Side-chain swaps in an antibody Fv designed against GreA

The target is transcription elongation factor GreA from Candidatus Uhrbacteria.

Target sequence (residues cited without a prefix): MATYLSAEAFEQMKIELEHRKKIIRREISEKILHAKEMGDLSENFEYQTAKEEQSLNETRIMEIESILYDVVLVKNSQGASRIALGTTFIVETEGKKKTYSLVGSNEANPLEGKISNESPIGIAFLDKKKGDKVEFEAPSGVIKYTILDIF

Starting Fv (heavy chain H: and light chain L:, each numbered sequentially): VH: QVQLQQSGPRLVRPSQTLSLTCAISGDSITSKSVAWSWIRQSPSRGLEWLGRTWYVRGWYDDYAVSVKSRITVNPDTSRNQFTLQLNSVTPEDTALYYCAREDVDKETGSSYIAYWGQGTLVTVSS VL: QSALTQPASVSGSPGQSITISCTGTSSDVGGSDGISWYQQHPDKAPKVLLYEVSKRASGVSSRFSGSKSGNTASLTISGLQAEDQADYHCSSGYEDSPIVFGGGTKLTVL

Computed backbone of the complex, before any changes:
């Protein structure tokens, strides 16, 4: 199954992959080693936290490697014009800026601004372009966004 | 005072549909700046938010990825209640289920569980 | 996943102050105002104590306070009492996203 990326997105994934393999992996290993010096590992909060970080980092590394293994580069279609799955974009609402990434439901992490393309807010942004005004009917009321930039 | 009263069967067989009802007193299901949610709790998963429904010029909902293919939360304005439907259950759906009212801050959009139902322990077993 | 991490248990003696931590990534805690705390006694539903980091819910004693520093939110209980023995859960949430809960902390009053 081929994954289609712009040249810029491809480079960003390569940069993320190297950072996770060279820097983050080492930092996590140091946290694990430090936690082991504290004693009983089964009740060691620091150790359990570090192991969870390790699992998440290794999973992301495998995901990126899988994508890059079967990638097809596409010219200028992904970051240039319209919000789609895999797009990162900046919006403005009531004078405040927010950064979102539109991702698949399995990759959604609302605390990191990764919104599902199947969620109500994700659907509201799908296929919009720079300068578009978007409304989202949130529990607090209708929120109006202006799309400032797409990557 | 807002109160959430749960009802529904406590035993469900695998592959069937889990259905729970939450009756609201002291508030309207169409109240502004709130959402109506289901949360479950198990020893292995802790507290797990399942989904919400809310009213703003119409009804909207949002569901956790883990259950999105199987879940529906239905408001009933005439009875001032909302239901959870979870299809195709397995023993891993055994949990203590809570209905809840989420309160949302209009300025920040932050959300928290202001009121909880009493809880219904649902066992999925043959 | 970027779960919120709490210690599994904490303990204290009556009259002492204790603090329960809730740690996430910078986007989970450091950048979020949607941090809440819930108290849950055995066989009871949770009850909100704090929301938006430090705001106390109606009827909640001023002995409960909250703060956030870096990626860690903290619940502090001063003047510890026997009835404070319970499970404590933190959460983070916004209206446009699922609510994320921590693993919970069992507080034992000695």
């Amino acid at each position: 199954m081929a994954t289609y990326l712009s040249a810029e997105a491809f480079e960003q994934m390569k940069i993320e992959l190297e950072h996770r393999k060279k820097i983050i992996r080492r930092e996590i290993s140091e946290k694990i080693l430090h936690a082991k010096e504290m004693g009983d590992l089964s009740e060691n909060f620091e150790y359990q936290t570090a192991k969870e970080e390790q699992s998440l980092n290794e999973t992301r590394i495998m995901e990126i490697e899988s994508i890059l293994y079967d990638v097809v580069l596409v010219k200028n279609s992904q970051g240039a014009s319209r919000i789609a799955l895999g797009t990162t974009f900046i919006v403005e609402t009531e004078g405040k800026k927010k950064t979102y990434s539109l991702v698949g439901s399995n990759e959604a992490n609302p605390l990191e601004g990764k919104i599902s393309n199947e969620s109500p807010i994700g659907i509201a942004f799908l296929d919009k372009k720079k300068g578009d005004k978007v409304e989202f009917e949130a529990p607090s009321g209708v929120i109006k966004y202006t799309i400032l930039d797409i990557f | 005072q807002v109160q959430l009263q749960q009802s529904g069967p406590r035993l469900v067989r695998p592959s069937q549909t889990l259905s729970l009802t939450c009756a609201i007193s002291g508030d309207s299901i169409t109240s502004k700046s709130v959402a109506w949610s289901w949360i479950r709790q198990s020893p292995s998963r802790g507290l797990e938010w399942l989904g919400r429904t809310w009213y703003v010029r119409g009804w909207y909902d949002d569901y956790a990825v883990s259950v999105k293919s199987r879940i529906t939360v239905n408001p009933d304005t005439s009875r001032n209640q909302f239901t959870l439907q979870l299809n195709s259950v397995t023993p891993e759906d055994t949990a203590l289920y809570y209905c809840a009212r989420e309160d949302v801050d209009k300025e920040t959009g932050s959300s928290y569980i202001a009121y909880w139902g009493q809880g219904t322990l649902v066992t999925v077993s043959s | 996943q970027s779960a919120l991490t709490q210690p599994a248990s904490v303990s204290g003696s009556p009259g002492q102050s204790i603090t329960i931590s809730c740690t996430g990534t910078s986007s989970d805690v450091g950048g979020s105002d949607g941090i809440s705390w819930y108290q849950q006694h055995p066989d009871k539903a949770p009850k909100v104590l704090l929301y938006e980091v430090s705001k106390r819910a109606s009827g909640v004693s001023s002995r409960f306070s909250g703060s956030k520093s870096g990626n860690t939110a903290s619940l502090t209980i001063s003047g510890l009492q026997a009835e404070d023995q319970a499970d404590y859960h933190c959460s983070s949430g916004y209206e446009d996203s699922p609510i994320v809960f921590g693993g919970g902390t069992k507080l034992t009053v000695l």

Every structure and binding outcome here comes from computation rather than experiment.

L:E95L+L:D96F is expected to be a much weaker binder than the starting design, which remains the current lead. In CDR-L3, L:E95 hydrogen-bonds to the side chain and backbone of S140, and L:D96 to Y100. Neither hydrophobic replacement can form such bonds, which may explain why no reliable pose emerges.

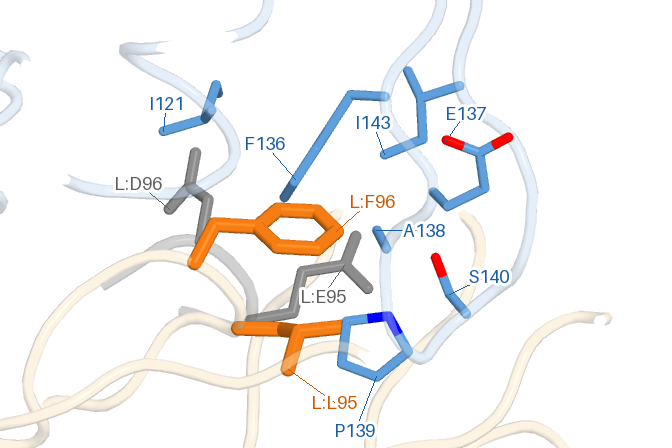
L:E95L+L:D96F is overlaid on the earlier pose near I121, F136 and S140, with old side chains gray, new ones orange and target residues blue. In every panel, a dashed line is a polar contact in that particular model; a bond that most other predictions lack is treated as absent in the text.

H:R57V+L:P98Y is predicted to be severely damaging. H:R57 in CDR-H2 forms salt bridges with E135 and E137, while L:P98 rests against P110. Valine removes the charge and tyrosine replaces a loop-stiffening proline. Either could be costly, and the resulting binding mode is uncertain.

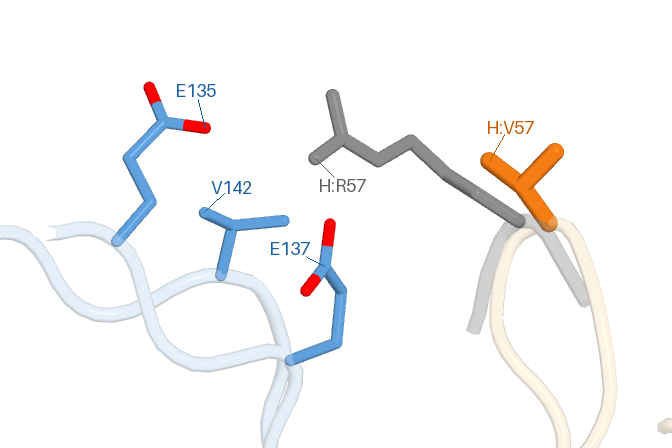
H:R57V is overlaid on the earlier pose beside E135, E137 and V142.

H:V56K+H:Y60N is computed to be highly unfavorable. H:V56 lies against P139 and G141, and H:Y60 both contacts and hydrogen-bonds to E137. The design cannot be placed reliably, but lysine may suit the uncharged turn poorly, and asparagine may be too short to reach E137.

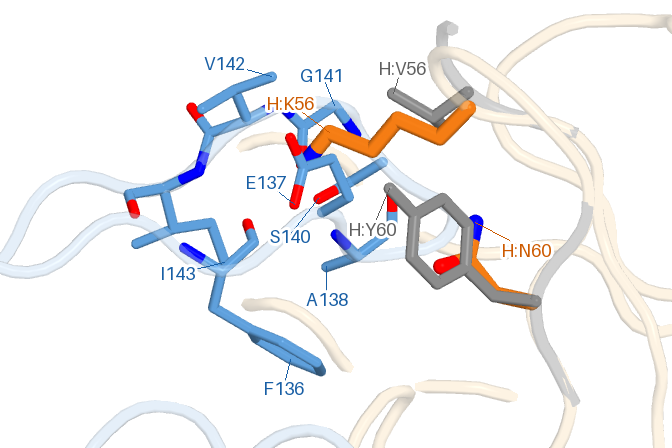
H:V56K+H:Y60N appears on the earlier pose near E137 and G141.

With H:D105N+L:E95H, the Fv is expected to be a weaker binder, and its pose is unresolved. H:D105 in CDR-H3 has no stable target contact, whereas L:E95 engages A138, P139 and S140. Losing the glutamate is the likelier cause, although the swaps are not separated here.

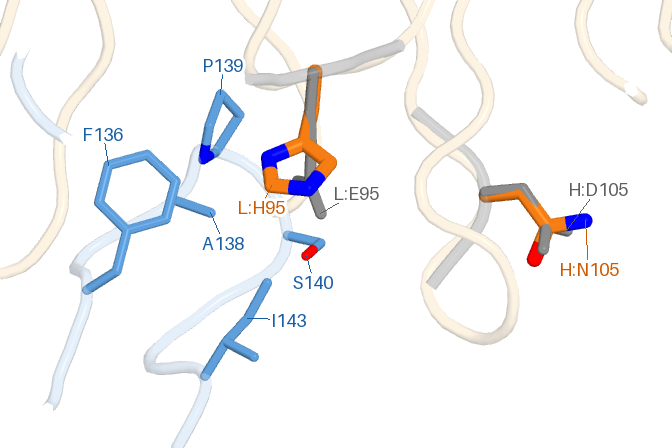
H:D105N+L:E95H is laid onto the earlier pose, with A138, P139 and S140 drawn.

H:Y60K+L:D96L is predicted to be advantageous and becomes the current lead. H:K60 loses the hydrogen bond to E137 but stays against it, where a positive charge plausibly helps. L:L96 gives up the bond to Y100 and meets P110 and F136, nonpolar neighbors suited to leucine. The pose shifts, adding hydrogen bonds from H:K68 to the E118 backbone and from L:S26 to E112, while H:V56 leaves P139.

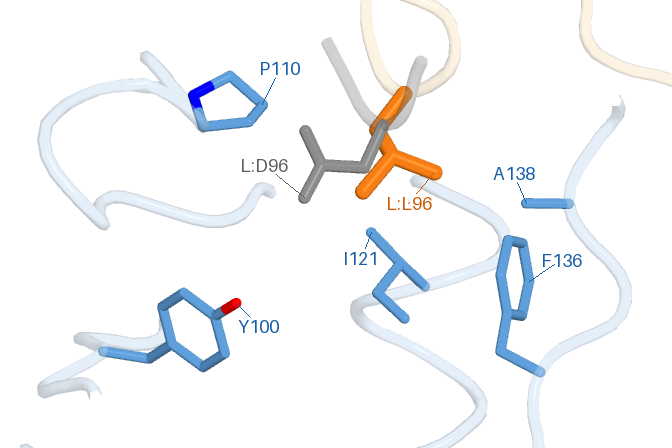
L:D96L is shown among Y100, P110, I121 and F136.

H:K60R+L:D28W is computed to be favorable, and both swaps are carried forward. H:R60 adds a salt bridge with E137. In CDR-L1, L:D28 only grazes N109, whereas tryptophan lies against L111. The charge pairing and hydrophobic contact together appear to outweigh a lost hydrogen bond between L:S27 and N109.

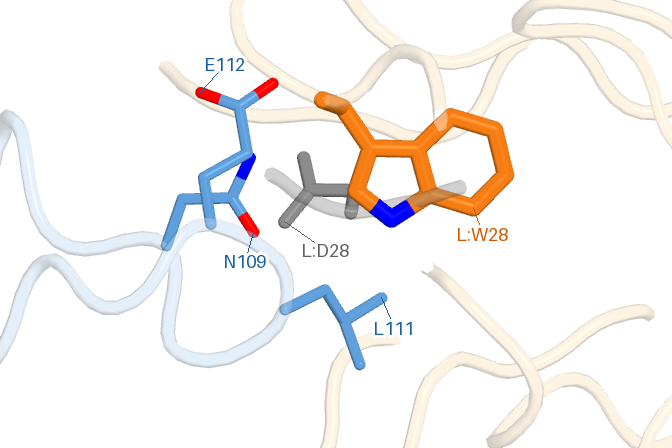
L:D28W is shown beside N109, L111 and E112.

Relative to this lead, H:S33F+L:S97N is expected to be a far weaker binder. H:S33 in CDR-H1 shares a backbone hydrogen bond with P139, and L:S97 contacts P110. The Fv now docks differently, with H:F33 at N109 and L:N97 at I143 and Y145, suggesting that the original arrangement cannot accommodate the pair.

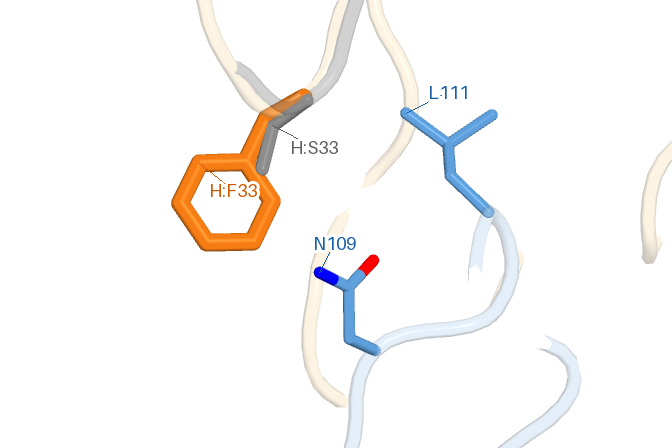
H:S33F appears in the new pose with N109 and L111.

H:S33L+L:S32F is predicted to be strongly damaging. The pose shifts, and H:L33 loses the backbone bond to P139, merely brushing N109 and L111. L:F32 lacks even the serine's faint contact with L111. Both larger residues tried at H:33 accompany loss of the P139 bond, so a small side chain may be needed there.

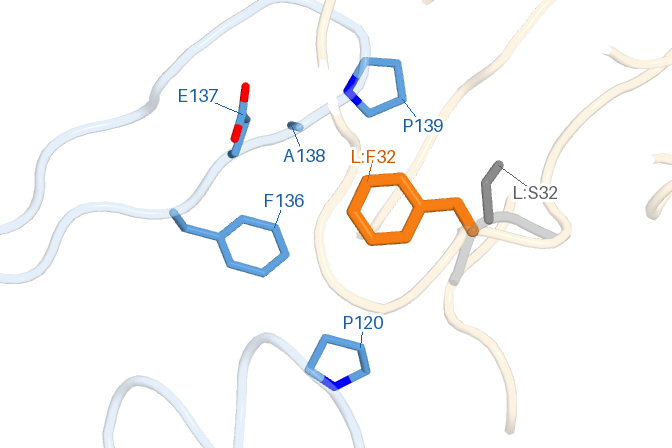
L:S32F appears in the new pose, with P120, F136 and P139 drawn.

H:K106Y+L:Y94V is computed to be unfavorable. H:106 trades a marginal contact with S140 for packing against N109, while L:94 goes from skimming Y100 to skimming F136 and P139. The cost probably arises elsewhere, since the shifted pose breaks the H:S33 bond to P139 and the packing of H:R57 against E137.

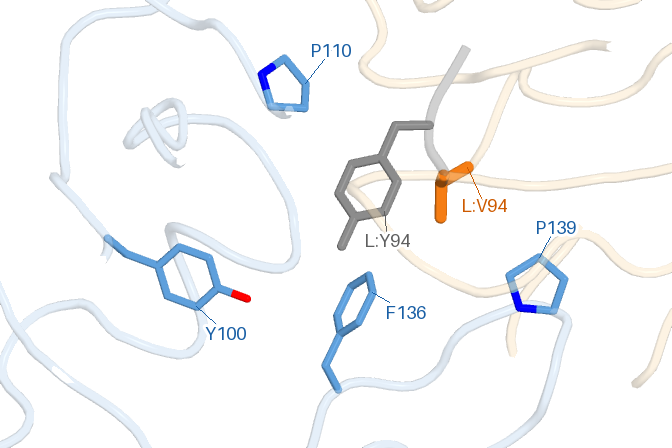
L:Y94V is shown with Y100, P110, F136 and P139.

The H:W54F+H:R60K design is expected to be a much weaker binder and has no dependable pose. H:W54 hydrogen-bonds to the E137 backbone and covers E137 through P139, and phenylalanine is smaller and lacks its indole NH. Lysine at H:60 served in an earlier lead, though without arginine's salt bridge, so the tryptophan's loss may matter more.

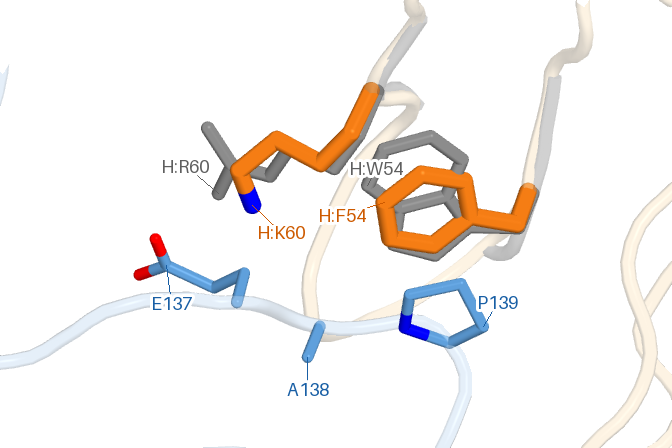
H:W54F+H:R60K is overlaid on the earlier pose beside E137, A138 and P139.

L:S26R+L:S27G is predicted to be tolerated, with no clear gain, and the current lead stays. Both serines only brush E112. Arginine finds no lasting partner, and glycine grazes N109, L111 and E112. As the pose shifts, L:Y94 gains L111 and L:L96 loses I121, changes that may cancel.

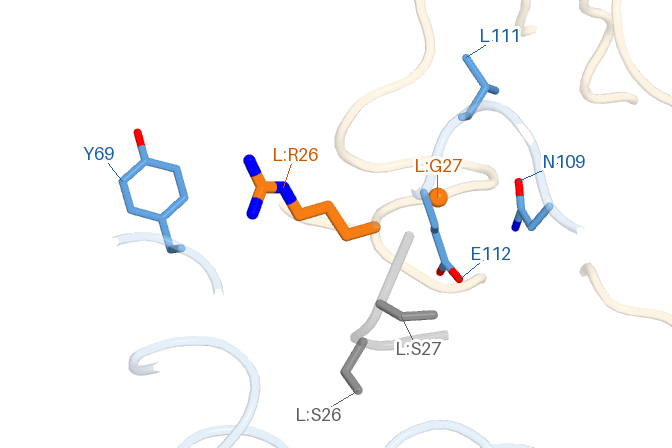
L:S26R+L:S27G appears in the new pose near N109, L111 and E112.

For H:W54M+H:R60Y, the computed effect is very unfavorable. Methionine cannot reproduce the tryptophan's hydrogen bond to the E137 backbone, and tyrosine cannot form the salt bridge to its side chain. Weakening both holds on E137 may be why the design lacks a credible pose.

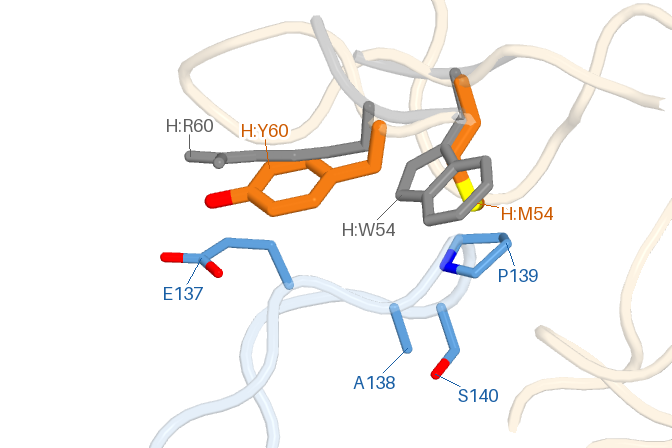
H:W54M+H:R60Y is laid onto the earlier pose along E137 to S140.

L:S27Y+L:G31F is predicted to be highly damaging. L:Y27 rests on L111 in place of a glancing contact with E112, and L:31 has no steady partner before or after. These contacts do not explain the loss, though the loop may need glycine's flexibility.

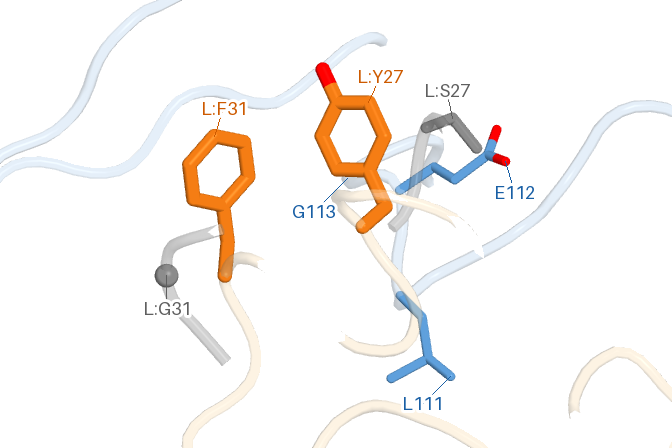
L:S27Y+L:G31F is shown near L111, E112 and G113.

H:R60N+L:S26K is expected to give a weaker binder. The Fv adopts another pose, in which neither new residue holds the target. Because L:S26 hardly reaches E112 in the current lead, losing the H:R60 salt bridge to E137 seems the larger cost.

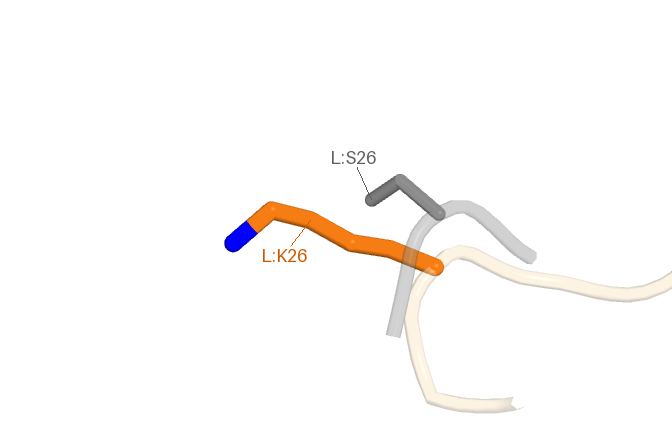
L:S26K appears in the new pose, with no target residue close enough to draw.

H:V56Y+L:W28H is computed to be strongly unfavorable, leaving the pose in doubt. H:V56 fits against E137 and G141, where tyrosine may be too bulky. Histidine at L:28 would also offer L111 less hydrophobic surface than tryptophan does.

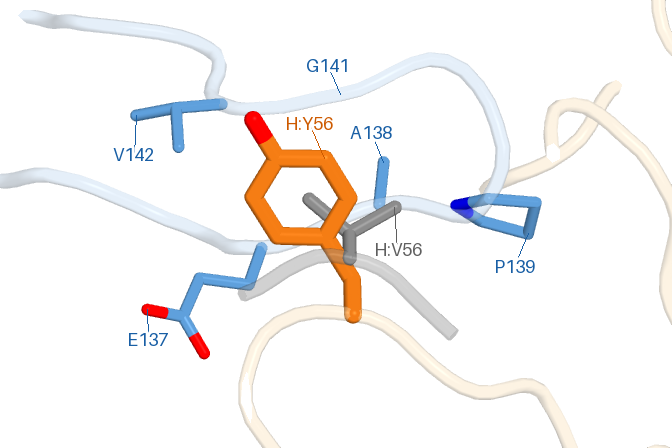
H:V56Y is shown with E137, P139 and G141.

The H:D105N+L:Y94D design is expected to be a stronger binder and takes over as the current lead. H:D105 grazes S140 and L:Y94 grazes Y100, and neither replacement engages the target steadily, so the contacts leave the gain unexplained. The result does suggest that L:E95H was the liability in its earlier pairing with H:D105N.

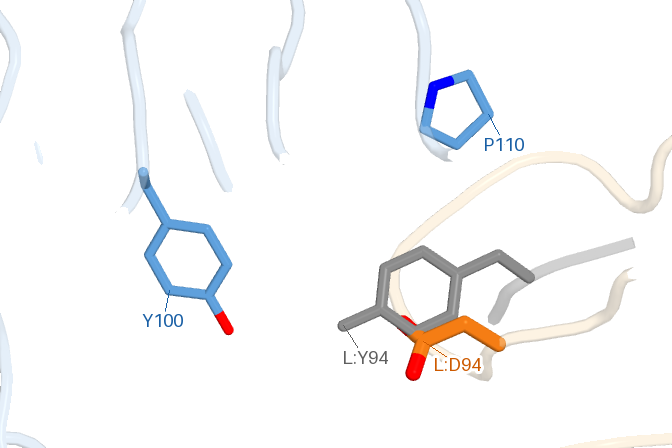
L:Y94D is shown near Y100 and P110.

L:I35L+L:I99P is predicted to be advantageous and is kept. Neither isoleucine has a stable target contact, but L:L35 reaches L111. L:P99 has no steady partner and may act by stiffening CDR-L3. The shifted pose brings H:V65 onto E118, H:V104 onto P139 and the L:T25 backbone into a hydrogen bond with E112. Some packing is lost, including H:A35 on P139 and L:L4 on L111.

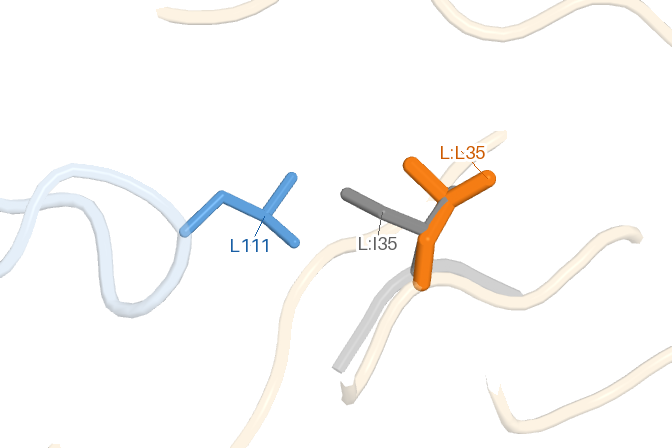
L:I35L appears in the new pose beside L111.

The best design overall carries H:Y60R+H:D105N+L:D28W+L:I35L+L:Y94D+L:D96L+L:I99P. It is expected to be a far stronger binder than the starting Fv, and its interface is modelled with confidence.

Final sequence: VH: QVQLQQSGPRLVRPSQTLSLTCAISGDSITSKSVAWSWIRQSPSRGLEWLGRTWYVRGWRDDYAVSVKSRITVNPDTSRNQFTLQLNSVTPEDTALYYCAREDVNKETGSSYIAYWGQGTLVTVSS VL: QSALTQPASVSGSPGQSITISCTGTSSWVGGSDGLSWYQQHPDKAPKVLLYEVSKRASGVSSRFSGSKSGNTASLTISGLQAEDQADYHCSSGDELSPPVFGGGTKLTVL

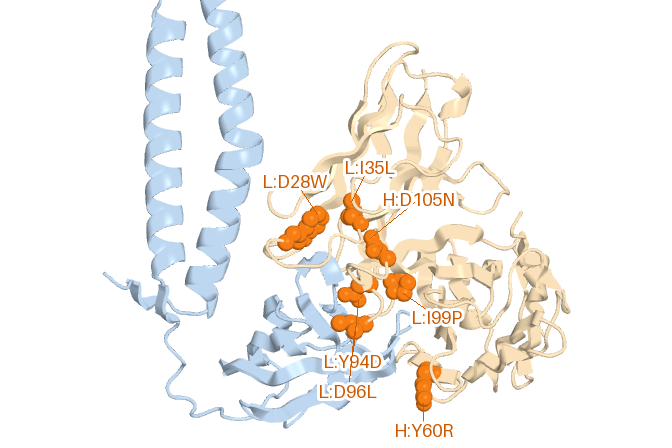
The final complex is shown with the target pale blue, the binder pale orange and the side chains that differ from the start as orange spheres.

The predictions favor a binder that grips the target from E135 to V142, although paired swaps make each residue's share an inference. The acidic E135 and E137 call for long, positive side chains, with arginine preferred at H:57 and H:60. Around P139, the preferred set is tryptophan at H:54 to bond with the E137 backbone, a compact valine at H:56, a small residue at H:33 and glutamate at L:95 to bond with S140.

Nonpolar patches are best matched by leucine at L:96, against Y100, I121 and F136, and by L:W28 and L:L35 on L111. Nearby, the polar L:T25 and L:S26 bond to E112 and K114. The predictions argue against adding bulk at H:33, H:56 or L:31, replacing H:W54 or L:E95, and removing the positive charges that face E135 and E137.